# Substitutions in a Nanobody Against an Aureivirga Lipocalin Family Protein

## Sequences and site

The target is a lipocalin family protein from the bacterium Aureivirga, possibly one domain of the sequence shown. The binder is a nanobody. Structures and binding effects are all computational predictions; none has been measured in an experiment. Numbering is sequential along each chain, not an antibody scheme.

Target sequence: MKNLFKLLVLIILFTGCSSDDDSNEILDTPPPFSIINTWVVDSQVDGGEEIALNDCNSKYSMEVRGDNTCTVNRYLKNGEGDCINYTSELKWKQNNDGQFHFESDDGYFHAEGILIEDVLFVILFYENEFRRYKMVLN

Starting binder sequence: EVQLVESGGGLVQAGESLRLSCAASGSTFGIFEMGWYRQPPGKQREGVAAITSGGRTKYAESVKGRFAISKANAKNTVYLQMNSLRPEDTAVYYCKVRDFVGDYWGQGTQVTVSS

Modelled complex:
């Protein structure tokens, strides 16, 4: 089963096609999805494949706020297997292409994201590493 | 599928400048990062410069102050301005593009800097 490919195709098709049917298209359009929410990790993506989370990194979250601030909570296992929380404070903006940029004041942590309906697809850069995450509402 | 079109390589004398460009097309999720890697003769491929869709840049230490990366947002095109070129900058330069699904590489363009 080609989960990531089907996920991407389904997201594209559904976001492009959904429509939604719209029994209430113009006068009662649902609120647009907003980046301003608390987002939790649903899966990690590597090499085009979704990778299941473990009991530690499944706790990642991004709290995106209307004052253009964002708190990212990362949870990583140390060398002894303990799950350690690392909290980062970022600022965010929407770029000219409609994507979102997040950056810490010290510049060591940044991210790029795109919101498609209620799913936030993000790549997080920290130091010389990066990870791709599919984030969903909490 | 993402397609990359690179241009701008060539032969120059030490101290001169070149500008590389790379245009990307075909990404459904949009592009999160574009950049340049190079492979000097007989050596491993190494990062040179990168720029995110939000405009954040990074550079290899060996090129800071001499090379400048920039992008044209509306065209998904990245540029590398290479000034004060040195013979050790001789390499095949590869465009690299990163979207949510994967990483994509250009076919490479030769830059040769003669002393």
């Amino acid at each position: 089963m080609k989960n990531l490919f089907k996920l991407l195709v389904l997201i594209i098709l559904f976001t492009g096609c959904s429509s939604d049917d719209d029994s209430n298209e113009i006068l009662d359009t649902p609120p647009p999805f907003s980046i301003i929410n608390t987002w939790v990790v649903d899966s990690q993506v590597d090499g085009g494949e979704e990778i299941a989370l473990n009991d530690c990194n499944s706790k990642y979250s991004m709290e995106v706020r209307g004052d253009n601030t964002c708190t990212v909570n990362r949870y990583l296992k140390n060398g002894e297997g303990d799950c350690i929380n690392y909290t980062s404070e970022l600022k965010w903006k929407q770029n000219n292409d409609g994507q979102f940029h997040f950056e810490s004041d010290d510049g060591y942590f940044h991210a790029e994201g795109i919101l498609i309906e209620d799913v936030l697809f993000v790549i997080l850069f920290y130091e010389n590493e990066f990870r791709r995450y599919k984030m969903v509402l909490n | 599928e993402v397609q990359l079109v690179e241009s701008g390589g060539g032969l120059v004398q030490a101290g001169e400048s070149l500008r590389l460009s790379c245009a990307a097309s075909g990404s459904t999720f949009g592009i999160f990062e574009m950049g340049w890697y190079r492979q000097p003769p007989g050596k491993q491929r190494e990062g040179v410069a990168a720029i995110t869709s939000g405009g954040r840049t990074k550079y290899a230490e060996s090129v800071k102050g001499r090379f400048a990366i920039s992008k044209a947002n509306a065209k998904n095109t990245v540029y590398l301005q290479m000034n004060s070129l040195r013979p050790e900058d001789t390499a095949v330069y590869y465009c690299k593009v990163r979207d949510f699904v994967g990483d994509y590489w250009g076919q490479g363009t030769q830059v040769t800097v003669s002393s």

The modelled site on the target lies mostly on strands. Its apolar residues include V45, I114, I116, F121, V122, I123, F125 and F130. Polar and charged groups lie among them: Q99 and E112, D97 in a loop, and R132, the target's positive charge at this site.

In the starting design, all three binder loops take part. In CDR1, F29 lies against target I116 and F121, while F32 covers Q99, E112, G113, I114 and I123. In CDR2, T52, S53 and the backbone of G54 hydrogen-bond to E112, and R56 forms a salt bridge with E103. In CDR3, F100 is surrounded by V45, F121, R132, Y133 and K134, and D103 forms a salt bridge with R132. Each candidate below is compared with the baseline, meaning the best design up to that point.

## F100Y

This candidate changes one CDR3 residue. F100 of the binder contacts target V45, F121, R132, Y133 and K134, and its backbone hydrogen-bonds to R132.

Variant F100Y is predicted to be affinity-enhancing, and it becomes the baseline. Y100 keeps all of these contacts and adds a hydrogen bond to the backbone of target K134. F29 loses I116, and V101 loses its backbone pairing with G48. The likely benefit is tyrosine's hydroxyl, which adds a polar contact without giving up the aromatic ring.

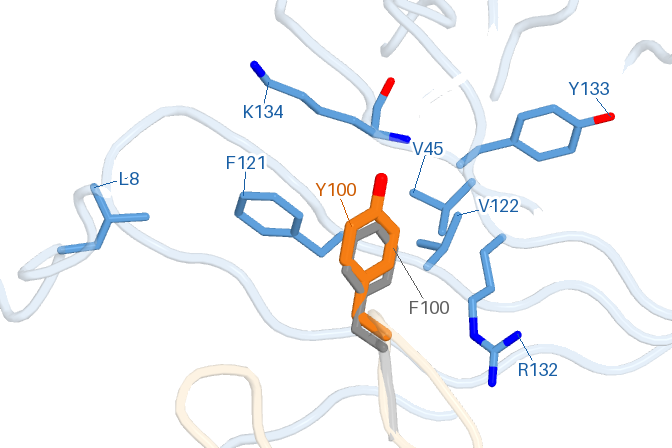
Close-up of F100Y, with the old side chain in gray, the new one in orange and target residues including V45, F121, R132, Y133 and K134 in blue. Here and below, any dashes link polar atoms that lie close in one sampled model; the text goes by what most predictions agree on, which may be fewer bonds.

## G54L

The substitution is in CDR2, where the backbone of G54 hydrogen-bonds to target E112.

For G54L, binding to the target is predicted to be lower, so the baseline stands. L54 contacts N95 and H101 instead, and the hydrogen bond to E112 is gone. The pose shifts: F32 gives up Q99, E112 and G113 and meets F125, while Y100 gains Q99. A plausible reason is that a bulky, apolar leucine suits these polar neighbors poorly.

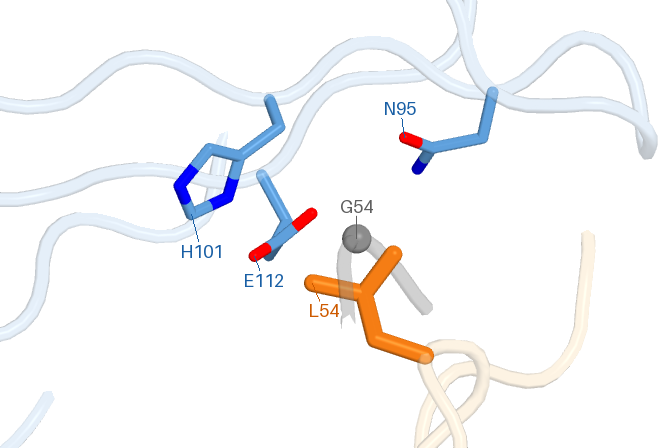
Close-up of G54L, with target residues N95, H101 and E112.

## K58N and G102S

Two substitutions are made together. K58, in CDR2, has no lasting contact with the target. G102, in CDR3, hydrogen-bonds to target R132 through its backbone.

K58N with G102S likely makes a tighter binder than the baseline, by prediction, and the pair is carried forward. S102 keeps the backbone hydrogen bond and adds contact with G47; N58 still touches nothing consistently. The pose also shifts. Y100 now lies among Q99, E112, G113, I114, F121, V122 and I123, with hydrogen bonds to Q99 and to the backbone of G113. S53 bonds to D97 and Q99, and R56 to H101. Serine's small side chain probably fits beside G47, but the two changes are not separated.

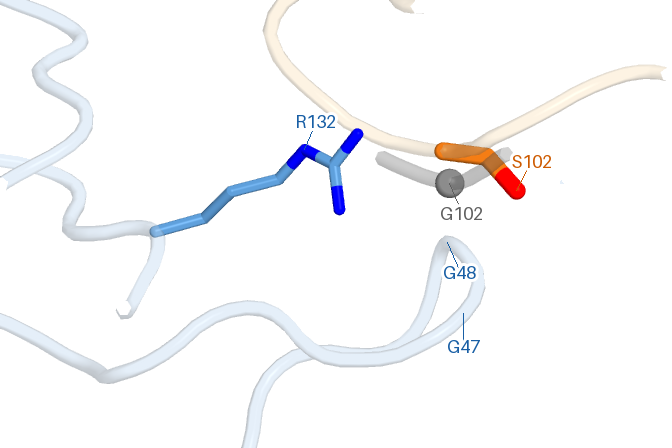
Close-up of G102S, with target residues G47, G48 and R132.

## R56K and D99Y

R56, in CDR2, contacts and hydrogen-bonds to target H101. D99, in CDR3, hydrogen-bonds to R132 through its backbone. Both are replaced.

The pair R56K and D99Y is predicted to disfavor complex formation strongly, and the baseline is retained. The binder adopts a different pose, with K56 against P30 and F33 and Y99 making no lasting contact. Exchanging a small acidic residue for a large aromatic one at position 99 may be hard to accommodate, but the two effects cannot be told apart.

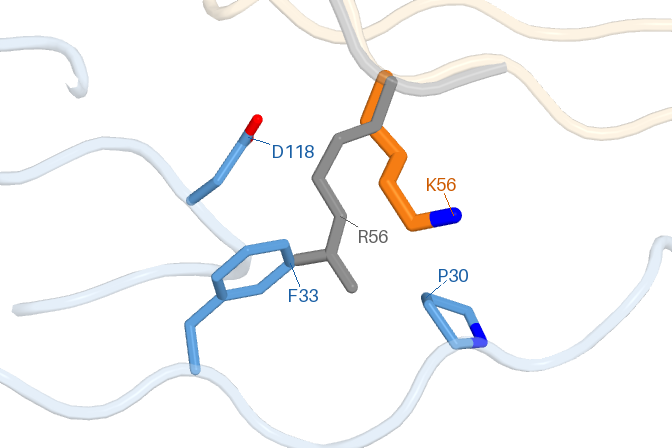
Close-up of R56K, with the old binder laid onto the new pose and target residues P30, F33 and D118.

## G54S

Position 54 is tested again, now with a small polar residue. In the current baseline, G54 only grazes target N95.

Following G54S, the complex is predicted to be about equally stable, and the substitution is not carried forward. S54 makes no lasting contact, and R56 loses its hydrogen bond to H101 as the pose shifts. With so little contact at this position before or after, a near-neutral result is unsurprising.

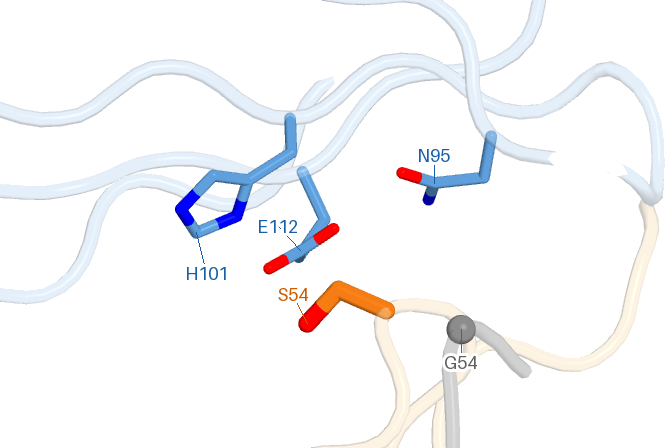
Close-up of G54S, with target residues N95, H101 and E112.

## S53P and Y100F

S53 hydrogen-bonds to target D97 and Q99. Y100 holds its broad set of contacts from Q99 to I123, including the two hydrogen bonds. Proline replaces the first, and phenylalanine replaces the second.

When S53P and Y100F are modelled together, the complex is predicted to be strongly destabilized; the baseline stands. The model gives no dependable placement for this variant, so its contacts cannot be read. Both replacements remove side-chain hydroxyls that take part in hydrogen bonds, which may contribute, though neither change can be blamed alone.

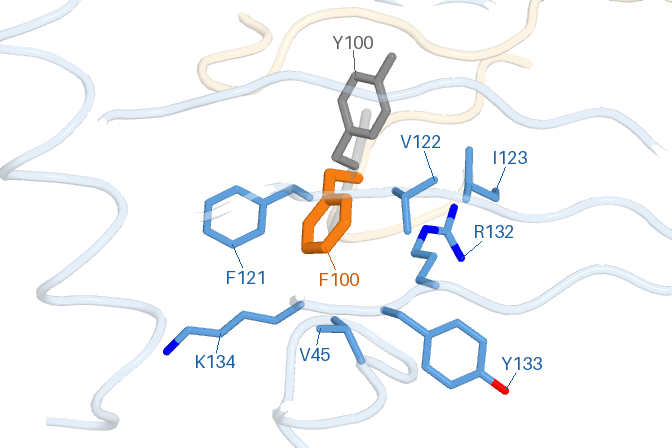
Close-up of Y100F, with target residues including V45, F121, V122, I123 and R132.

## F29G and S102Y

F29, in CDR1, lies against target F5 and F121. S102 touches G47 and hydrogen-bonds to R132 through its backbone. Here the first residue loses its side chain and the second gains a large one.

Variant F29G with S102Y is predicted to be strongly affinity-lowering and is set aside. Y102 retains both contacts of S102, whereas G29 only brushes Q99. The loss of an aromatic side chain near F5 and F121 is a reasonable suspect, but the added bulk at position 102 could also matter.

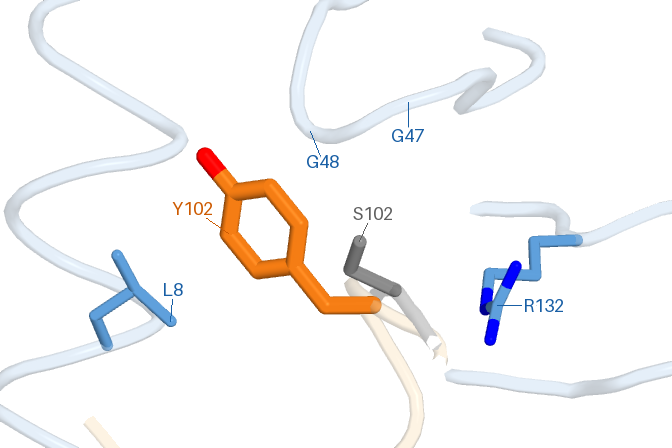
Close-up of S102Y, with target residues L8, G47, G48 and R132.

## Y100I and Y104F

Y100 is replaced by a branched aliphatic residue. Alongside it, Y104, a CDR3 residue without lasting target contact, becomes phenylalanine.

For Y100I with Y104F, predicted binding is lower, and the baseline is kept. I100 reaches only I114 and F121, and both tyrosine hydrogen bonds disappear. F32 moves onto G113, I114 and F121, but F29 loses F121. Isoleucine is apolar enough for this surface but cannot replace tyrosine's polar contacts, a likely part of the loss.

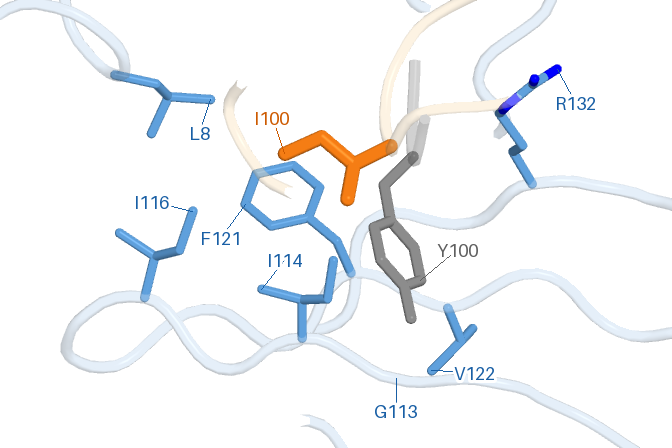
Close-up of Y100I, with target residues including G113, I114, F121, V122 and R132.

## Y100S and D103E

Y100 becomes a small polar residue. D103, which forms a salt bridge with target R132, becomes the longer acid glutamate.

Y100S with D103E likely makes a much looser binder than the baseline, by prediction, and is not adopted. No reliable pose emerges. Serine keeps a hydroxyl but lacks the ring that covers the apolar strands, a probable weakness; the effect of D103E remains unresolved.

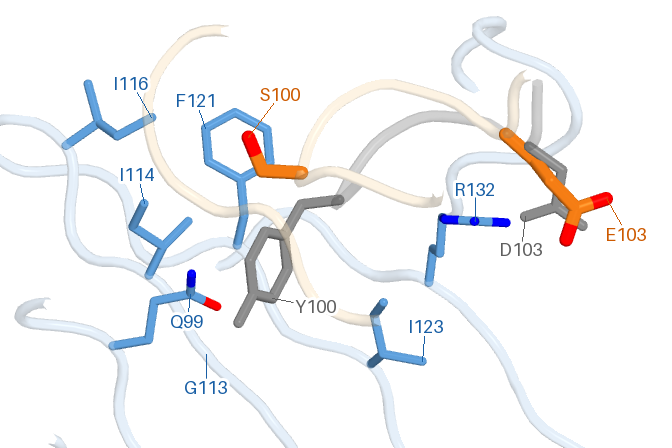
Close-up of Y100S and D103E, with the variant laid onto the earlier design's pose and target residues including Q99, I114, F121, I123 and R132.

## G30L and F32L

Both changes are in CDR1. G30 lightly touches target Q99 and I114, while F32 contacts E112, I123 and F125. Leucine replaces each.

G30L with F32L is predicted to disfavor complex formation, and the baseline remains. L30 gains contact with D97, Q99 and I114, but L32 keeps only E112. The backbone hydrogen bond from I31 to Q99 is also lost. Reduced apolar contact at position 32 may outweigh the gain at position 30.

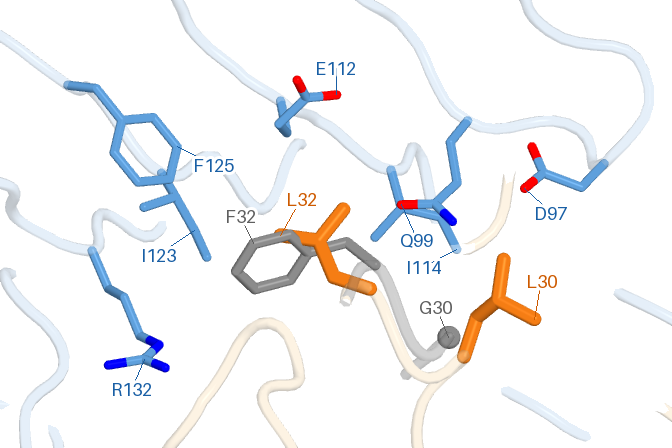
Close-up of F32L and G30L, with target residues including D97, Q99, E112, I114, I123 and F125.

## F29M and S53R

F29 contacts target F5 and F121, and S53 hydrogen-bonds to D97 and Q99. They become methionine and arginine.

Following F29M and S53R, the complex is predicted to be much less stable, so the baseline does not change. The model finds no trustworthy placement. Arginine's charge could attract D97, but its size may be too great where a small serine sits. The contribution of F29M is unknown.

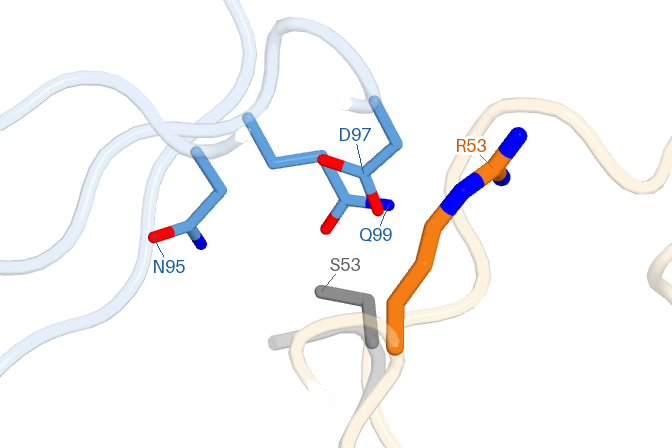
Close-up of S53R, with the variant laid onto the earlier design's pose and target residues N95, D97 and Q99.

## G30N and Y104V

G30, with its light contact to target Q99 and I114, becomes asparagine. Y104, still without lasting contact, becomes valine.

When G30N and Y104V are modelled, the complex is predicted to be strongly destabilized, and the pair is dropped. N30 makes only slight contact with I114, V104 makes none that lasts, and F29 loses F121. Polar asparagine is a weak partner for I114, but these contacts do not explain so large a drop.

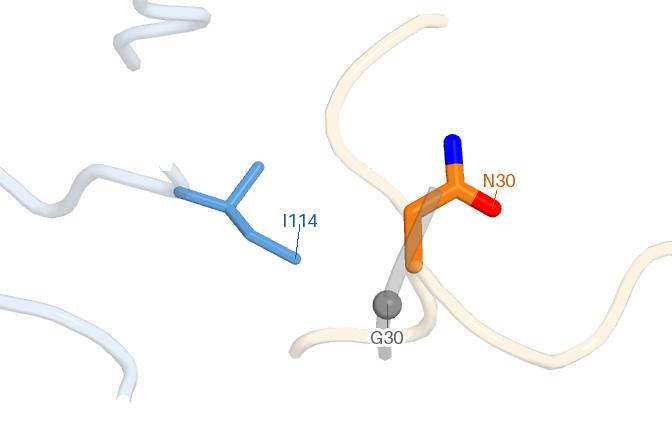
Close-up of G30N, with target residue I114.

## F29Y and S53R

Arginine at position 53 is tried again, this time with tyrosine at position 29. The baseline contacts are those of F29 with target F5 and F121, and of S53 with D97 and Q99.

Variant F29Y with S53R is predicted to be strongly affinity-lowering; the baseline is unchanged. Again, no dependable pose is found. Since position 29 stays aromatic here, the shared S53R change becomes a stronger suspect, though it is never tested alone.

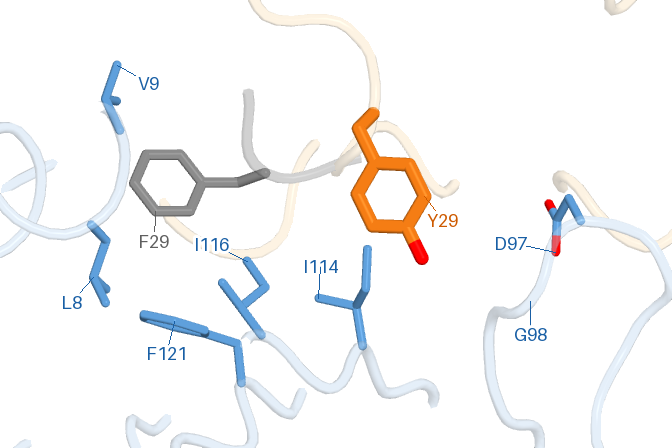
Close-up of F29Y, with the variant laid onto the earlier design's pose and target residues including D97, I114, I116 and F121.

## F32V and R56N

F32 contacts target E112, I123 and F125; R56 contacts and hydrogen-bonds to H101. Valine and asparagine, both smaller, replace them.

For F32V with R56N, binding to the target is predicted to be higher, and both changes enter the baseline. V32 retains E112 and I123, while N56 has no lasting contact. F29 loses F121 and S53 loses Q99, yet R98 now reaches I123 and F125, despite lying near the equally positive R132. The smaller valine may leave room for R98, although the pair is not separated.

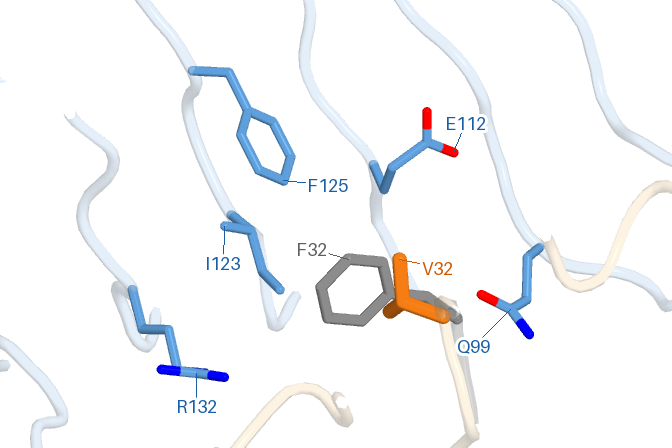
Close-up of F32V, with target residues Q99, E112, I123, F125 and R132.

## G30Y and G54S

G30 has only light contact with target Q99 and I114, and G54 has no lasting contact. Tyrosine is placed at position 30, and serine returns at position 54.

G30Y with G54S likely makes a tighter binder than the baseline, by prediction, and the pair is carried forward. Y30 covers I114 and I116, S54 touches N95, F29 regains F121, and V101 meets V45. The aromatic ring at position 30 probably adds useful apolar contact. G54S was near-neutral in an earlier background, but its share here is not isolated.

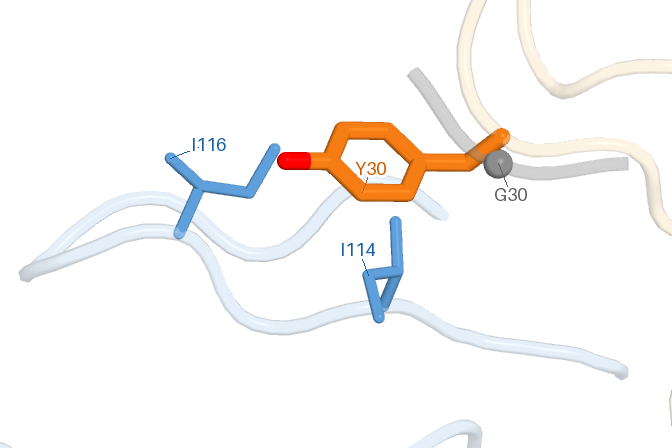
Close-up of G30Y, with target residues I114 and I116.

## Y100N and D103A

Y100 still spans target Q99 to I123 with its two hydrogen bonds, and D103 still pairs with R132. Asparagine and alanine replace them.

Y100N with D103A is predicted to disfavor complex formation strongly, leaving the baseline in place. No reliable pose is obtained. The pair removes both an aromatic ring and the negative charge facing R132, so either loss could contribute.

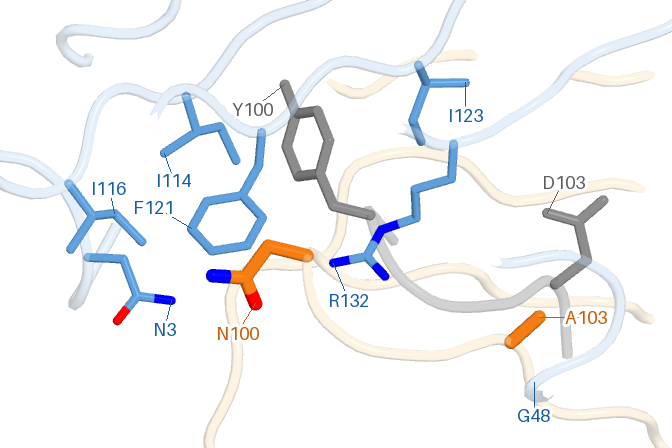
Close-up of Y100N and D103A, with target residues including G48, I114, F121, I123 and R132.

## Y100L

This candidate changes position 100 alone, replacing tyrosine and its contacts with target Q99, E112, G113, I114, F121, V122 and I123.

Following Y100L, the complex is predicted to be much less stable, and the substitution is rejected. L100 still meets G113, I114, V122 and I123, and its backbone bonds to R132. The side-chain hydrogen bonds to Q99 and the G113 backbone are lost, as is S53's bond to D97. Leucine supplies apolar contact but neither the ring nor the hydroxyl, which likely accounts for much of the drop.

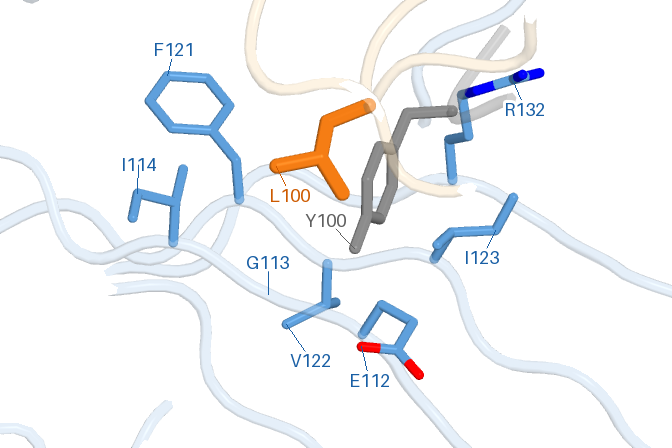
Close-up of Y100L, with target residues including E112, G113, I114, F121, V122 and I123.

## Final design

The best design is the one carrying F100Y, K58N, G102S, F32V, R56N, G30Y and G54S. It is predicted to bind far better than the starting design.

Final binder sequence: EVQLVESGGGLVQAGESLRLSCAASGSTFYIVEMGWYRQPPGKQREGVAAITSSGNTNYAESVKGRFAISKANAKNTVYLQMNSLRPEDTAVYYCKVRDYVSDYWGQGTQVTVSS

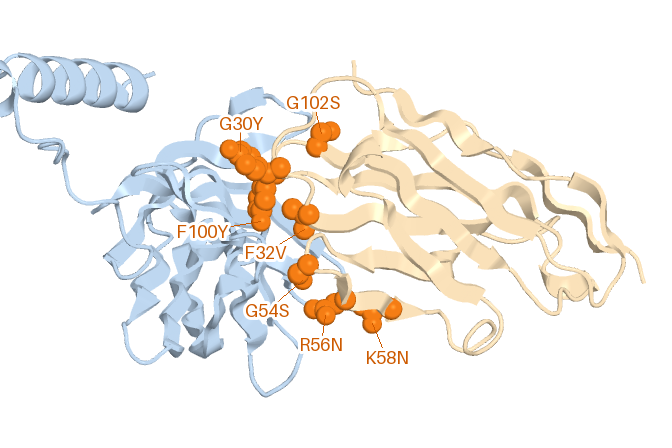
The whole final complex, with the target in pale blue, the binder in pale orange and the side chains that differ from the start as orange spheres.

## What this target wants from a binder

The predictions favor tyrosine at position 100 above all. It combines an aromatic surface for target I114, F121, V122 and I123 with hydrogen bonds to Q99 and the G113 backbone. Leucine alone is predicted to be much worse, and every other replacement tried there also falls short, though in combination with a second change.

Around this anchor, position 30 appears to favor an aromatic residue against I114 and I116; leucine and asparagine appear only in losing pairs. Position 32 seems to accept a compact valine that keeps I123 in reach. An aromatic at position 29 looks worth keeping near F121, but its replacements were never tested alone.

Small residues look suitable in CDR2. Serine at position 53 can reach D97 and Q99, and both pairs containing arginine there fare far worse. Position 54 tolerates serine, while leucine is unfavorable. Position 56 does not need arginine in the final background.

Toward R132, the predictions support retaining D103 for its salt bridge and D99 for its backbone hydrogen bond, with small S102 beside G47. The evidence for each comes from paired changes, so it remains provisional. The main things to avoid are losing the tyrosine at position 100 and placing bulk at position 53.